Nanobody variants against fibronectin binding protein A

Target, fibronectin binding protein A from Bacillota: MILVGKNNKQNDYLTNKLARNQELWFHVKDLPGSHVVIQSTEPDETSIQEAAMIAAYYSKARLSGSVPVDATLVKNVKKPNGSKPGYVIYDNQTTYFTTPDEDTVLKLREA

Starting nanobody: QVQLQESGGGLVQAGGSLRLSCAAAGRTNIIVYIGWFRQAPGKEREFVGTMLTVLSKTYYADSVKGRFIISRDNAKNTVYLQMNSLKPEDTAVYYCAATLRLSRRPESYQYWGQGTQVTVSS

The two are predicted to dock like this:
């Protein structure tokens, strides 16, 4: 299951309350965007590719042909004291390059 | 642009241990898998093991599973291959290799070191 925060409050709840330390967290590099978490401690390569693409799609880089998306474990993502909802810092990330694909995102959402 | 440099190869008796190092330089944060291949004389290069960097999850060829351990240091610029219970059939040139793609297929590895010789004597 891939979870996506759609606003600052959802991002904050997803990252700081719902997600578990050993789950993967995704966010577009250096631009505003959704927080994305895979709810699994052993995601397969397909899930990682999909989560990275989803993070690129729900970001300010949505229309770019090659979007850098950072991925790290939730335990490496911290909310600094006094920061706004949804603001985090992180380290130990790997950067994936992905191309947002609306058709794929809509398919994964399921009506 | 990633550069890889292996070290730590040598001669060891069967049953012994050896640790190889792979130093990575350049744009190391974009490495998706980094791992090890080997090639014995007259044979094709074969997969030994690799690490998915984001999870530090390791995968091994059946022939080395339980004897070889891939790890990395906290700085994430050096990956190790700890080789235990070595056998003469482990004799080969060992290569560090990295890919920027989410694929463990041997053909997706784009960056290669120059290799380090491991010789296991009877």

The site on the target combined a helix bearing Glu45, Ile48 and Gln49, the loop before it, and strands bearing Leu24, Ala71, Leu73 and Thr94 through Phe97. The binder's CDR1 lay along target Thr95 to Phe97 and reached Glu45, CDR2 covered the patch around Leu24, and CDR3 met the helix. Residues are numbered sequentially along each chain, not by an antibody scheme. All structures and binding outcomes were computed, not measured.

The first variant, Arg104Asp in CDR3, ranked worse than the starting design. Binder Arg104 had formed a salt bridge with target Glu45, and aspartate put a negative charge beside that carboxylate. Repulsion and the lost pairing probably outweighed a new salt bridge between binder Lys57 and target Glu42.

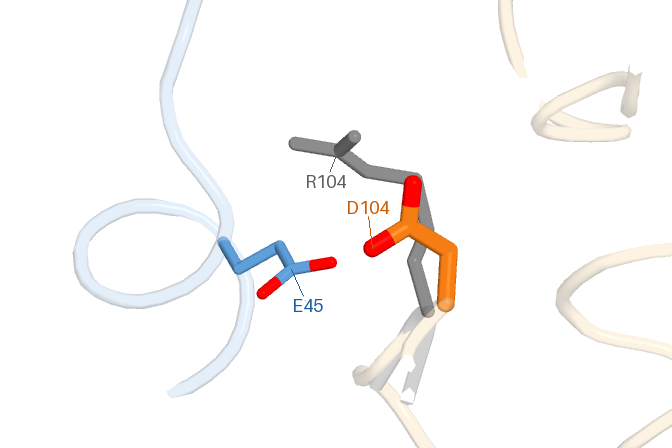
Arg104Asp beside target Glu45, with the old side chain gray, the new one orange and the target blue. Each close-up shows one of several predicted models, with close polar atoms joined by dashes; the text follows the consensus of the predictions, so the two can differ.

With Leu55Glu in CDR2, predicted affinity fell sharply. The leucine had rested against target Leu24 and Pro43, whereas the variant could not be placed reliably. A carboxylate is costly to strip of water, and these nonpolar neighbors presumably offered nothing in return.

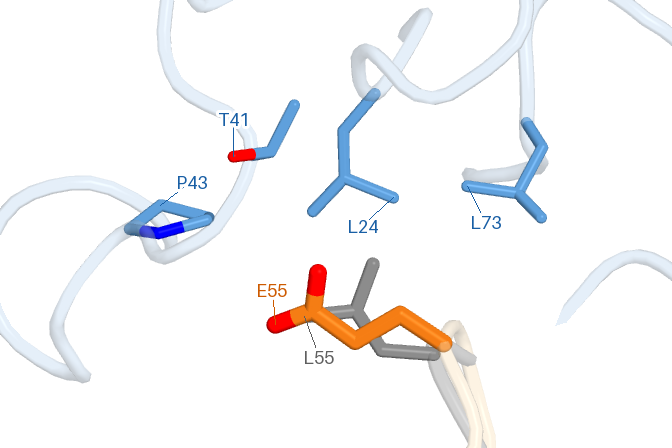
Leu55Glu with target Leu24, Thr41, Pro43 and Leu73.

Leu52Phe + Lys57Asn + Leu102Phe scored far below the starting design and gave no dependable complex. Binder Leu102 had fitted against target Ile48, Gln49 and Tyr96, binder Leu52 had grazed Ile48 and Tyr96, and binder Lys57 had lacked a steady partner. Two aromatic rings may have crowded the same patch, but no replacement was isolated.

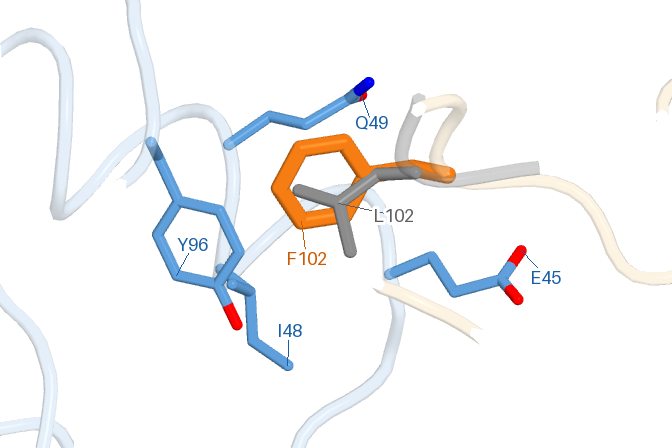
Leu102Phe with target Glu45, Ile48, Gln49 and Tyr96.

The predicted effect of Arg104Tyr was negative. Tyrosine still lay against target Glu45 but could not form the salt bridge, suggesting that contact alone was a poor substitute for positive charge.

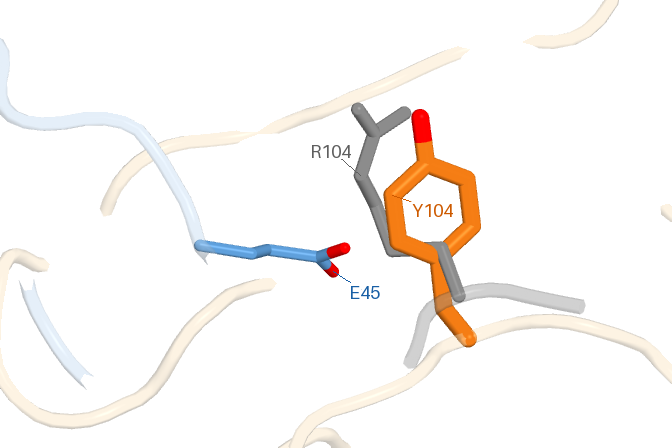
Arg104Tyr beside target Glu45.

Leu102Ile in CDR3 ranked better and became the running best. Isoleucine kept the contacts with target Ile48, Gln49 and Tyr96 and added a backbone hydrogen bond to Gln49, while binder Arg104 gained one to target Glu45. Branching closer to the backbone may have seated the loop more snugly on the helix. The gain came despite losses in CDR2, where Thr53 gave up its hydrogen bond to target Thr94 and Val54 its contact with target Tyr96.

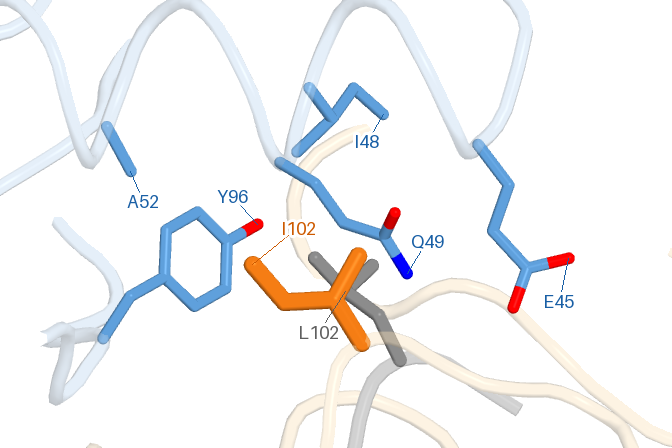
Leu102Ile with target Glu45, Ile48, Gln49, Ala52 and Tyr96.

Val54Ile in CDR2 ranked about level with the running best and was not kept. Either side chain touched target Leu24 and Ala71, so the extra carbon apparently found nothing useful to do.

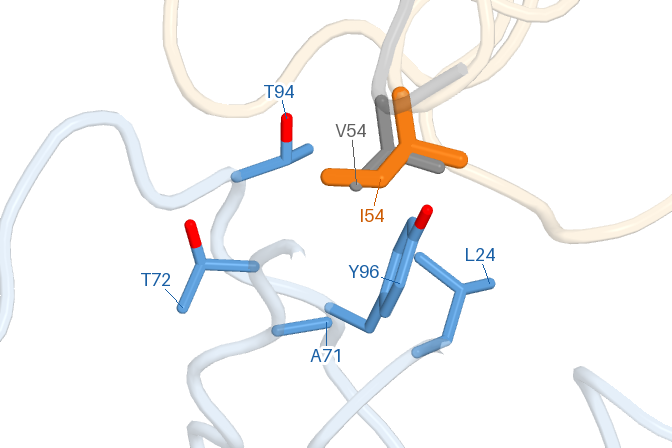
Val54Ile with target Leu24, Ala71, Thr72, Thr94 and Tyr96.

Asn29Ser + Lys57Arg + Arg104Lys was expected to be a stronger binder, and all three replacements were carried forward. Ser29 in CDR1 kept the main-chain hydrogen bond with target Thr95. Arg57 in CDR2 settled against target Glu42, which lysine had only brushed, and Lys104 made a salt bridge to target Glu45 alongside the existing backbone hydrogen bond. Binder Thr53 also regained its bond to target Thr94, and binder Ile102 reached Glu45. Better engagement of the two glutamates is a plausible explanation, though the credit cannot be divided.

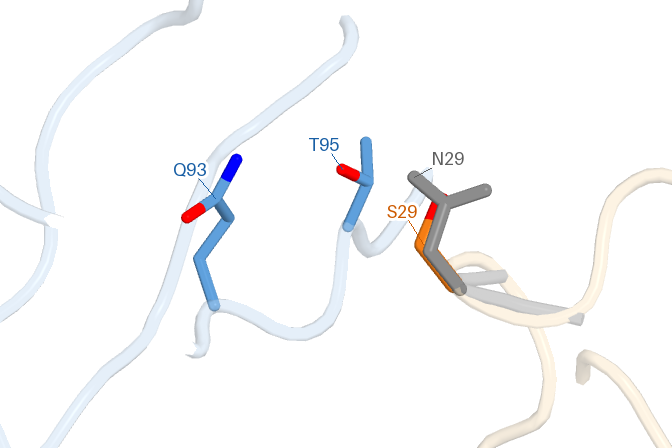
Asn29Ser with target Gln93 and Thr95.

With Leu55Met, predicted affinity rose, and this variant became the running best. Leucine had by then been in contact only with target Pro43, whereas methionine spanned Leu24, Pro43 and Leu73. Its longer, flexible, nonpolar chain probably filled this hydrophobic patch more fully, which would also fit the poor result with glutamate.

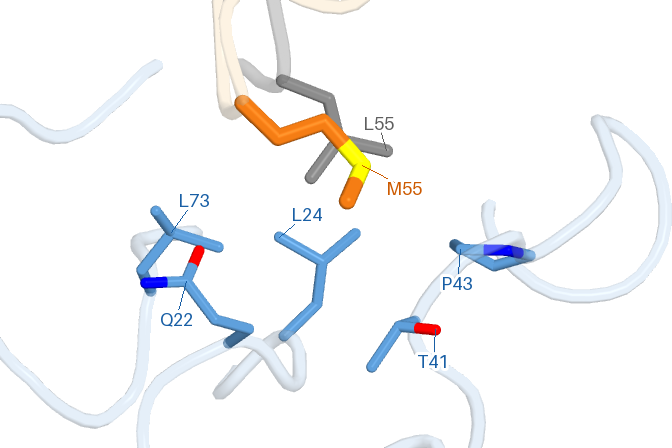
Leu55Met with target Gln22, Leu24, Thr41, Pro43 and Leu73.

Ile31Trp + Tyr33Asn + Ile102Leu ranked far worse, with no trustworthy binding arrangement. Binder Tyr33 had both leaned on target Glu45 and hydrogen-bonded to it, and asparagine may have been too short to do so. Tryptophan added bulk where binder Ile31 had only skimmed target Thr94, and Leu102 undid an earlier gain. Any of these could have contributed.

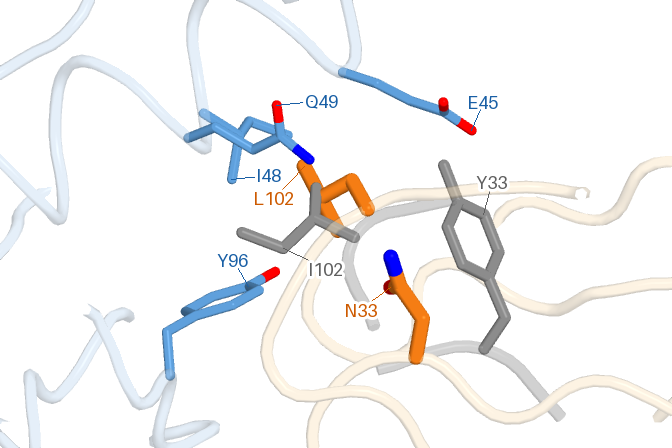
Ile102Leu and Tyr33Asn with target Glu45, Ile48, Gln49 and Tyr96.

The predicted effect of Ser29Ala was neutral, so serine stayed. The hydrogen bond to target Thr95 ran from backbone to backbone, which likely explains why it survived with asparagine, serine and alanine alike.

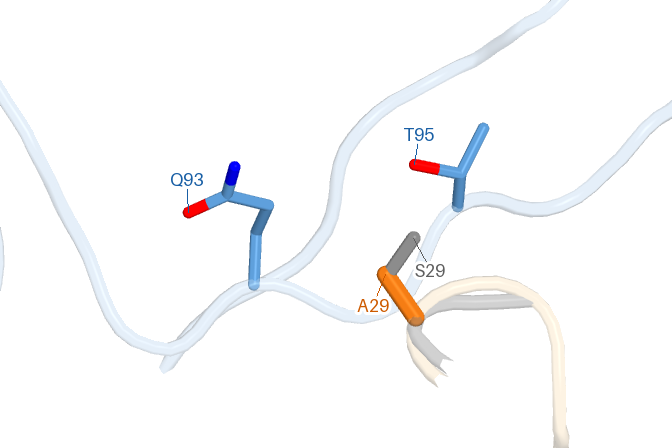
Ser29Ala with target Gln93 and Thr95.

Ile102Val scored about the same as the running best and was not adopted. Valine preserved the contacts with target Glu45, Ile48, Gln49 and Tyr96, including the backbone hydrogen bond to Gln49. Valine and isoleucine both branch at the beta carbon, unlike leucine, so shape seemed to matter more here than one carbon of size.

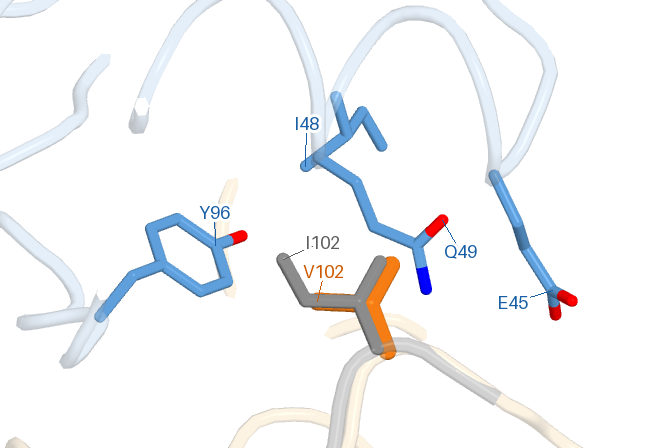
Ile102Val with target Glu45, Ile48, Gln49 and Tyr96.

Leu52Asp in CDR2 was expected to be a much weaker binder, and its position on the target was uncertain. The leucine had made only glancing contact with target Ile48 and Tyr96, too little to explain so large a loss. A charge may have been unwelcome beside that hydrophobic surface, or the leucine may have supported the binder's own loop.

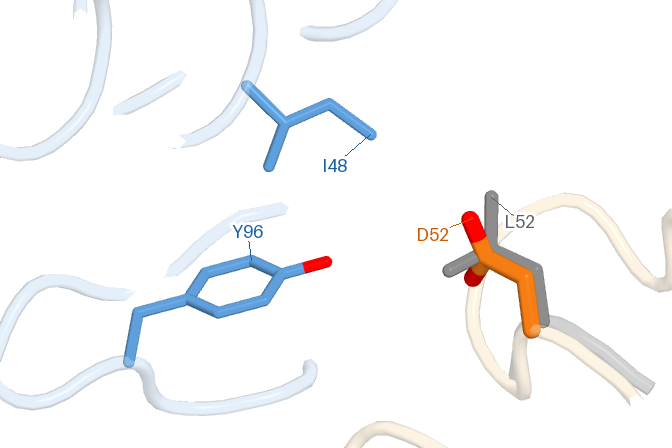
Leu52Asp with target Ile48 and Tyr96.

Ile30Leu + Met55Leu + Ile102Asn scored far below the running best. Leu30 kept contact with target Phe97 and added Thr95, but Leu55 no longer reached target Leu73. Asn102 hydrogen-bonded to the backbone of target Glu45 and still touched Tyr96, yet lost Ile48 and Gln49. Elsewhere, binder Tyr33 stopped resting against Glu45, and binder Arg57 traded the salt bridge it now had with target Glu42 for a hydrogen bond to the backbone of target Thr41. The new polar bonds apparently did not repay these combined losses.

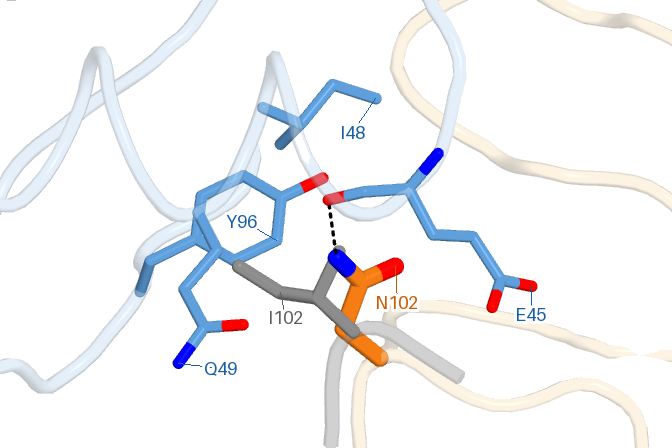
Ile102Asn with target Glu45, Ile48, Gln49 and Tyr96.

For Val54Ile + Ile102Leu + Ser103Asp, the predicted effect was strongly negative. Ile54 kept valine's partners, Leu102 lost contact with target Glu45, and Asp103 stayed at the fringe of that glutamate, where its charge may have been unfavorable. Binder Met55 also lost target Leu73, binder Arg57 its salt bridge to target Glu42, and framework Lys76 a hydrogen bond to target Asn92. Because Val54Ile alone had been neutral earlier, the CDR3 replacements or the combination were the likelier cause.

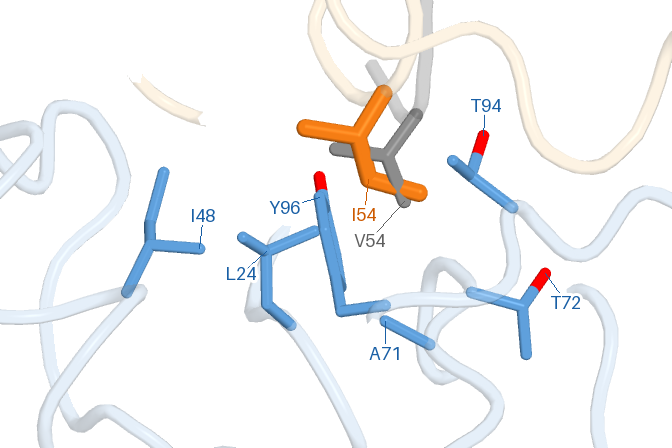
Val54Ile with target Leu24, Ile48, Ala71, Thr72, Thr94 and Tyr96.

Val54Leu ranked far worse. Leucine retained target Leu24 and Ala71 but exchanged Thr94 for Thr72 and Tyr96. Its CDR2 neighbors suffered too: Thr53 lost its hydrogen bond to target Thr94, Met55 its contact with target Leu73, and Arg57 its salt bridge to target Glu42. Since the equally large isoleucine had been tolerated, leucine's different branching probably displaced the loop.

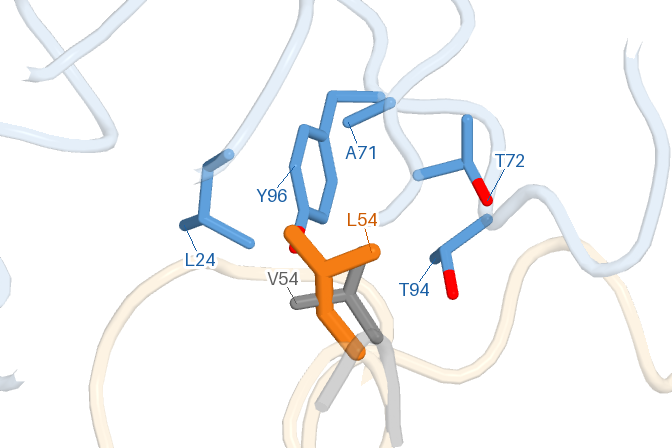
Val54Leu with target Leu24, Ala71, Thr72, Thr94 and Tyr96.

With Leu52Val + Ser103Arg + Lys104Tyr, predicted affinity fell steeply, and no reliable complex emerged. Tyrosine removed the charge that had paired with target Glu45, and had already ranked worse than arginine at this position. Binder Leu52 and Ser103 had been marginal contacts, and the share due to their replacements could not be separated.

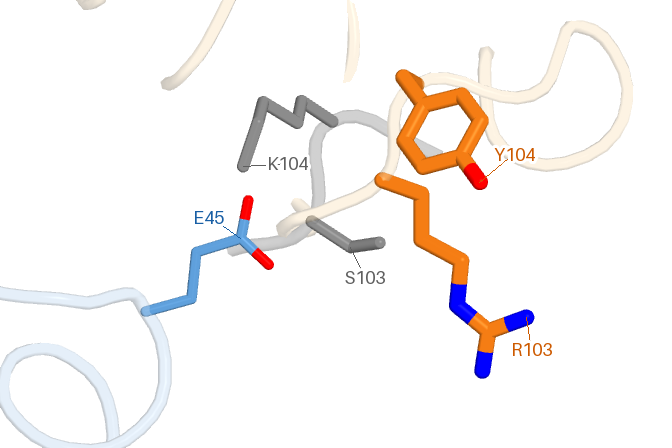
Lys104Tyr and Ser103Arg near target Glu45, with the variant laid onto the earlier design's pose.

Leu52Pro scored far below the running best and could not be docked with confidence. Leucine's light contact with target Ile48 and Tyr96 again explained little. Proline restricts the backbone and lacks an amide hydrogen, so it may have distorted CDR2.

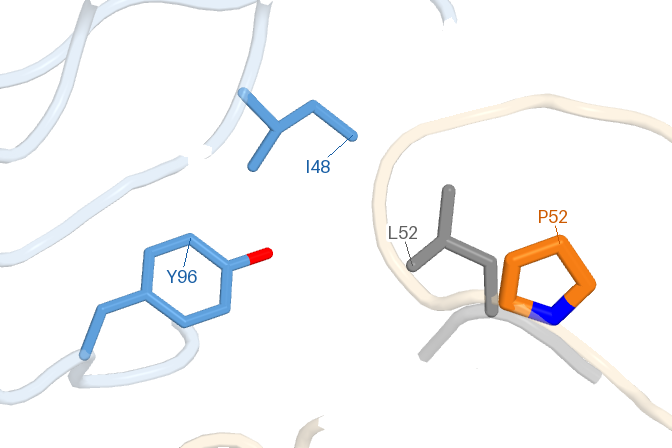
Leu52Pro near target Ile48 and Tyr96, with the variant laid onto the earlier design's pose.

Ser103Asn left predicted affinity essentially unchanged, and serine was retained. Both neutral, polar side chains hardly reached target Glu45, consistent with a position at the rim of the interface.

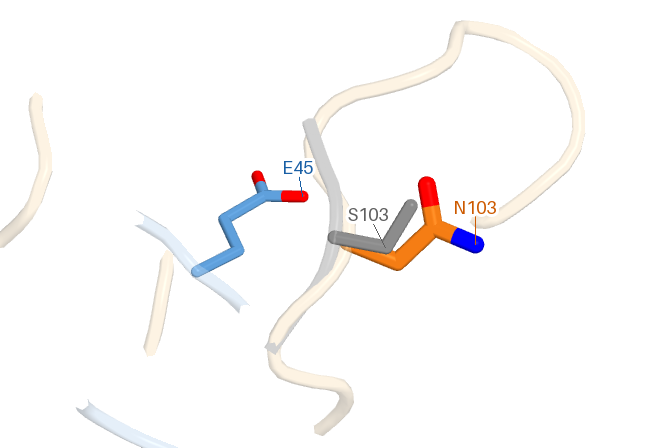
Ser103Asn beside target Glu45.

The best design overall carried Asn29Ser + Leu55Met + Lys57Arg + Leu102Ile + Arg104Lys. It ranked far better than the start, and its interface was predicted with confidence.

Final nanobody: QVQLQESGGGLVQAGGSLRLSCAAAGRTSIIVYIGWFRQAPGKEREFVGTMLTVMSRTYYADSVKGRFIISRDNAKNTVYLQMNSLKPEDTAVYYCAATLRISKRPESYQYWGQGTQVTVSS

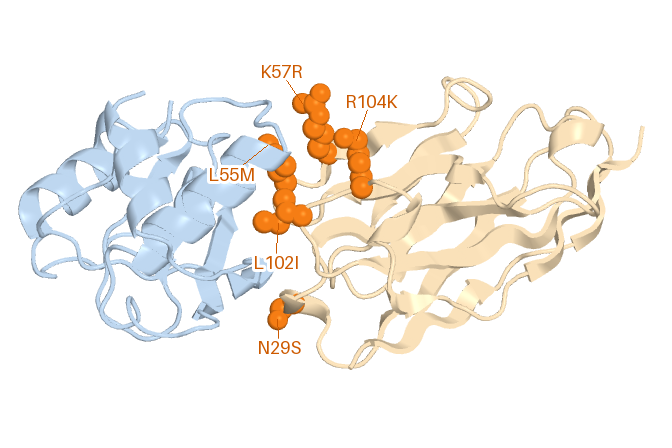
The final complex, with the target pale blue, the binder pale orange and the side chains that differ from the start as orange spheres.

The predictions favored a binder with closely fitted nonpolar side chains bordered by positive charges. Position 102 did best with beta-branched isoleucine or valine against target Ile48, Gln49 and Tyr96. Position 54 suited the same pair against target Leu24 and Ala71, and position 55 favored methionine reaching across target Leu24, Pro43 and Leu73. A basic residue at 104 complemented target Glu45, and arginine at 57 paired with target Glu42, though it was never tested alone. Binder Ile30, Val32, Tyr33 and Thr53 held supporting contacts with target Phe97, Tyr96, Glu45 and Thr94, respectively, while positions 29 and 103 tolerated the small neutral replacements tried singly.

The predictions argued against acidic residues at binder positions 52, 55 and 104, tyrosine at 104, and leucine at 54 or 102. Phenylalanine and asparagine at 102 were also suspect, although seen only in combinations. Binder Leu52 was best left alone: it scarcely met the target, yet every variant that replaced it ranked far worse.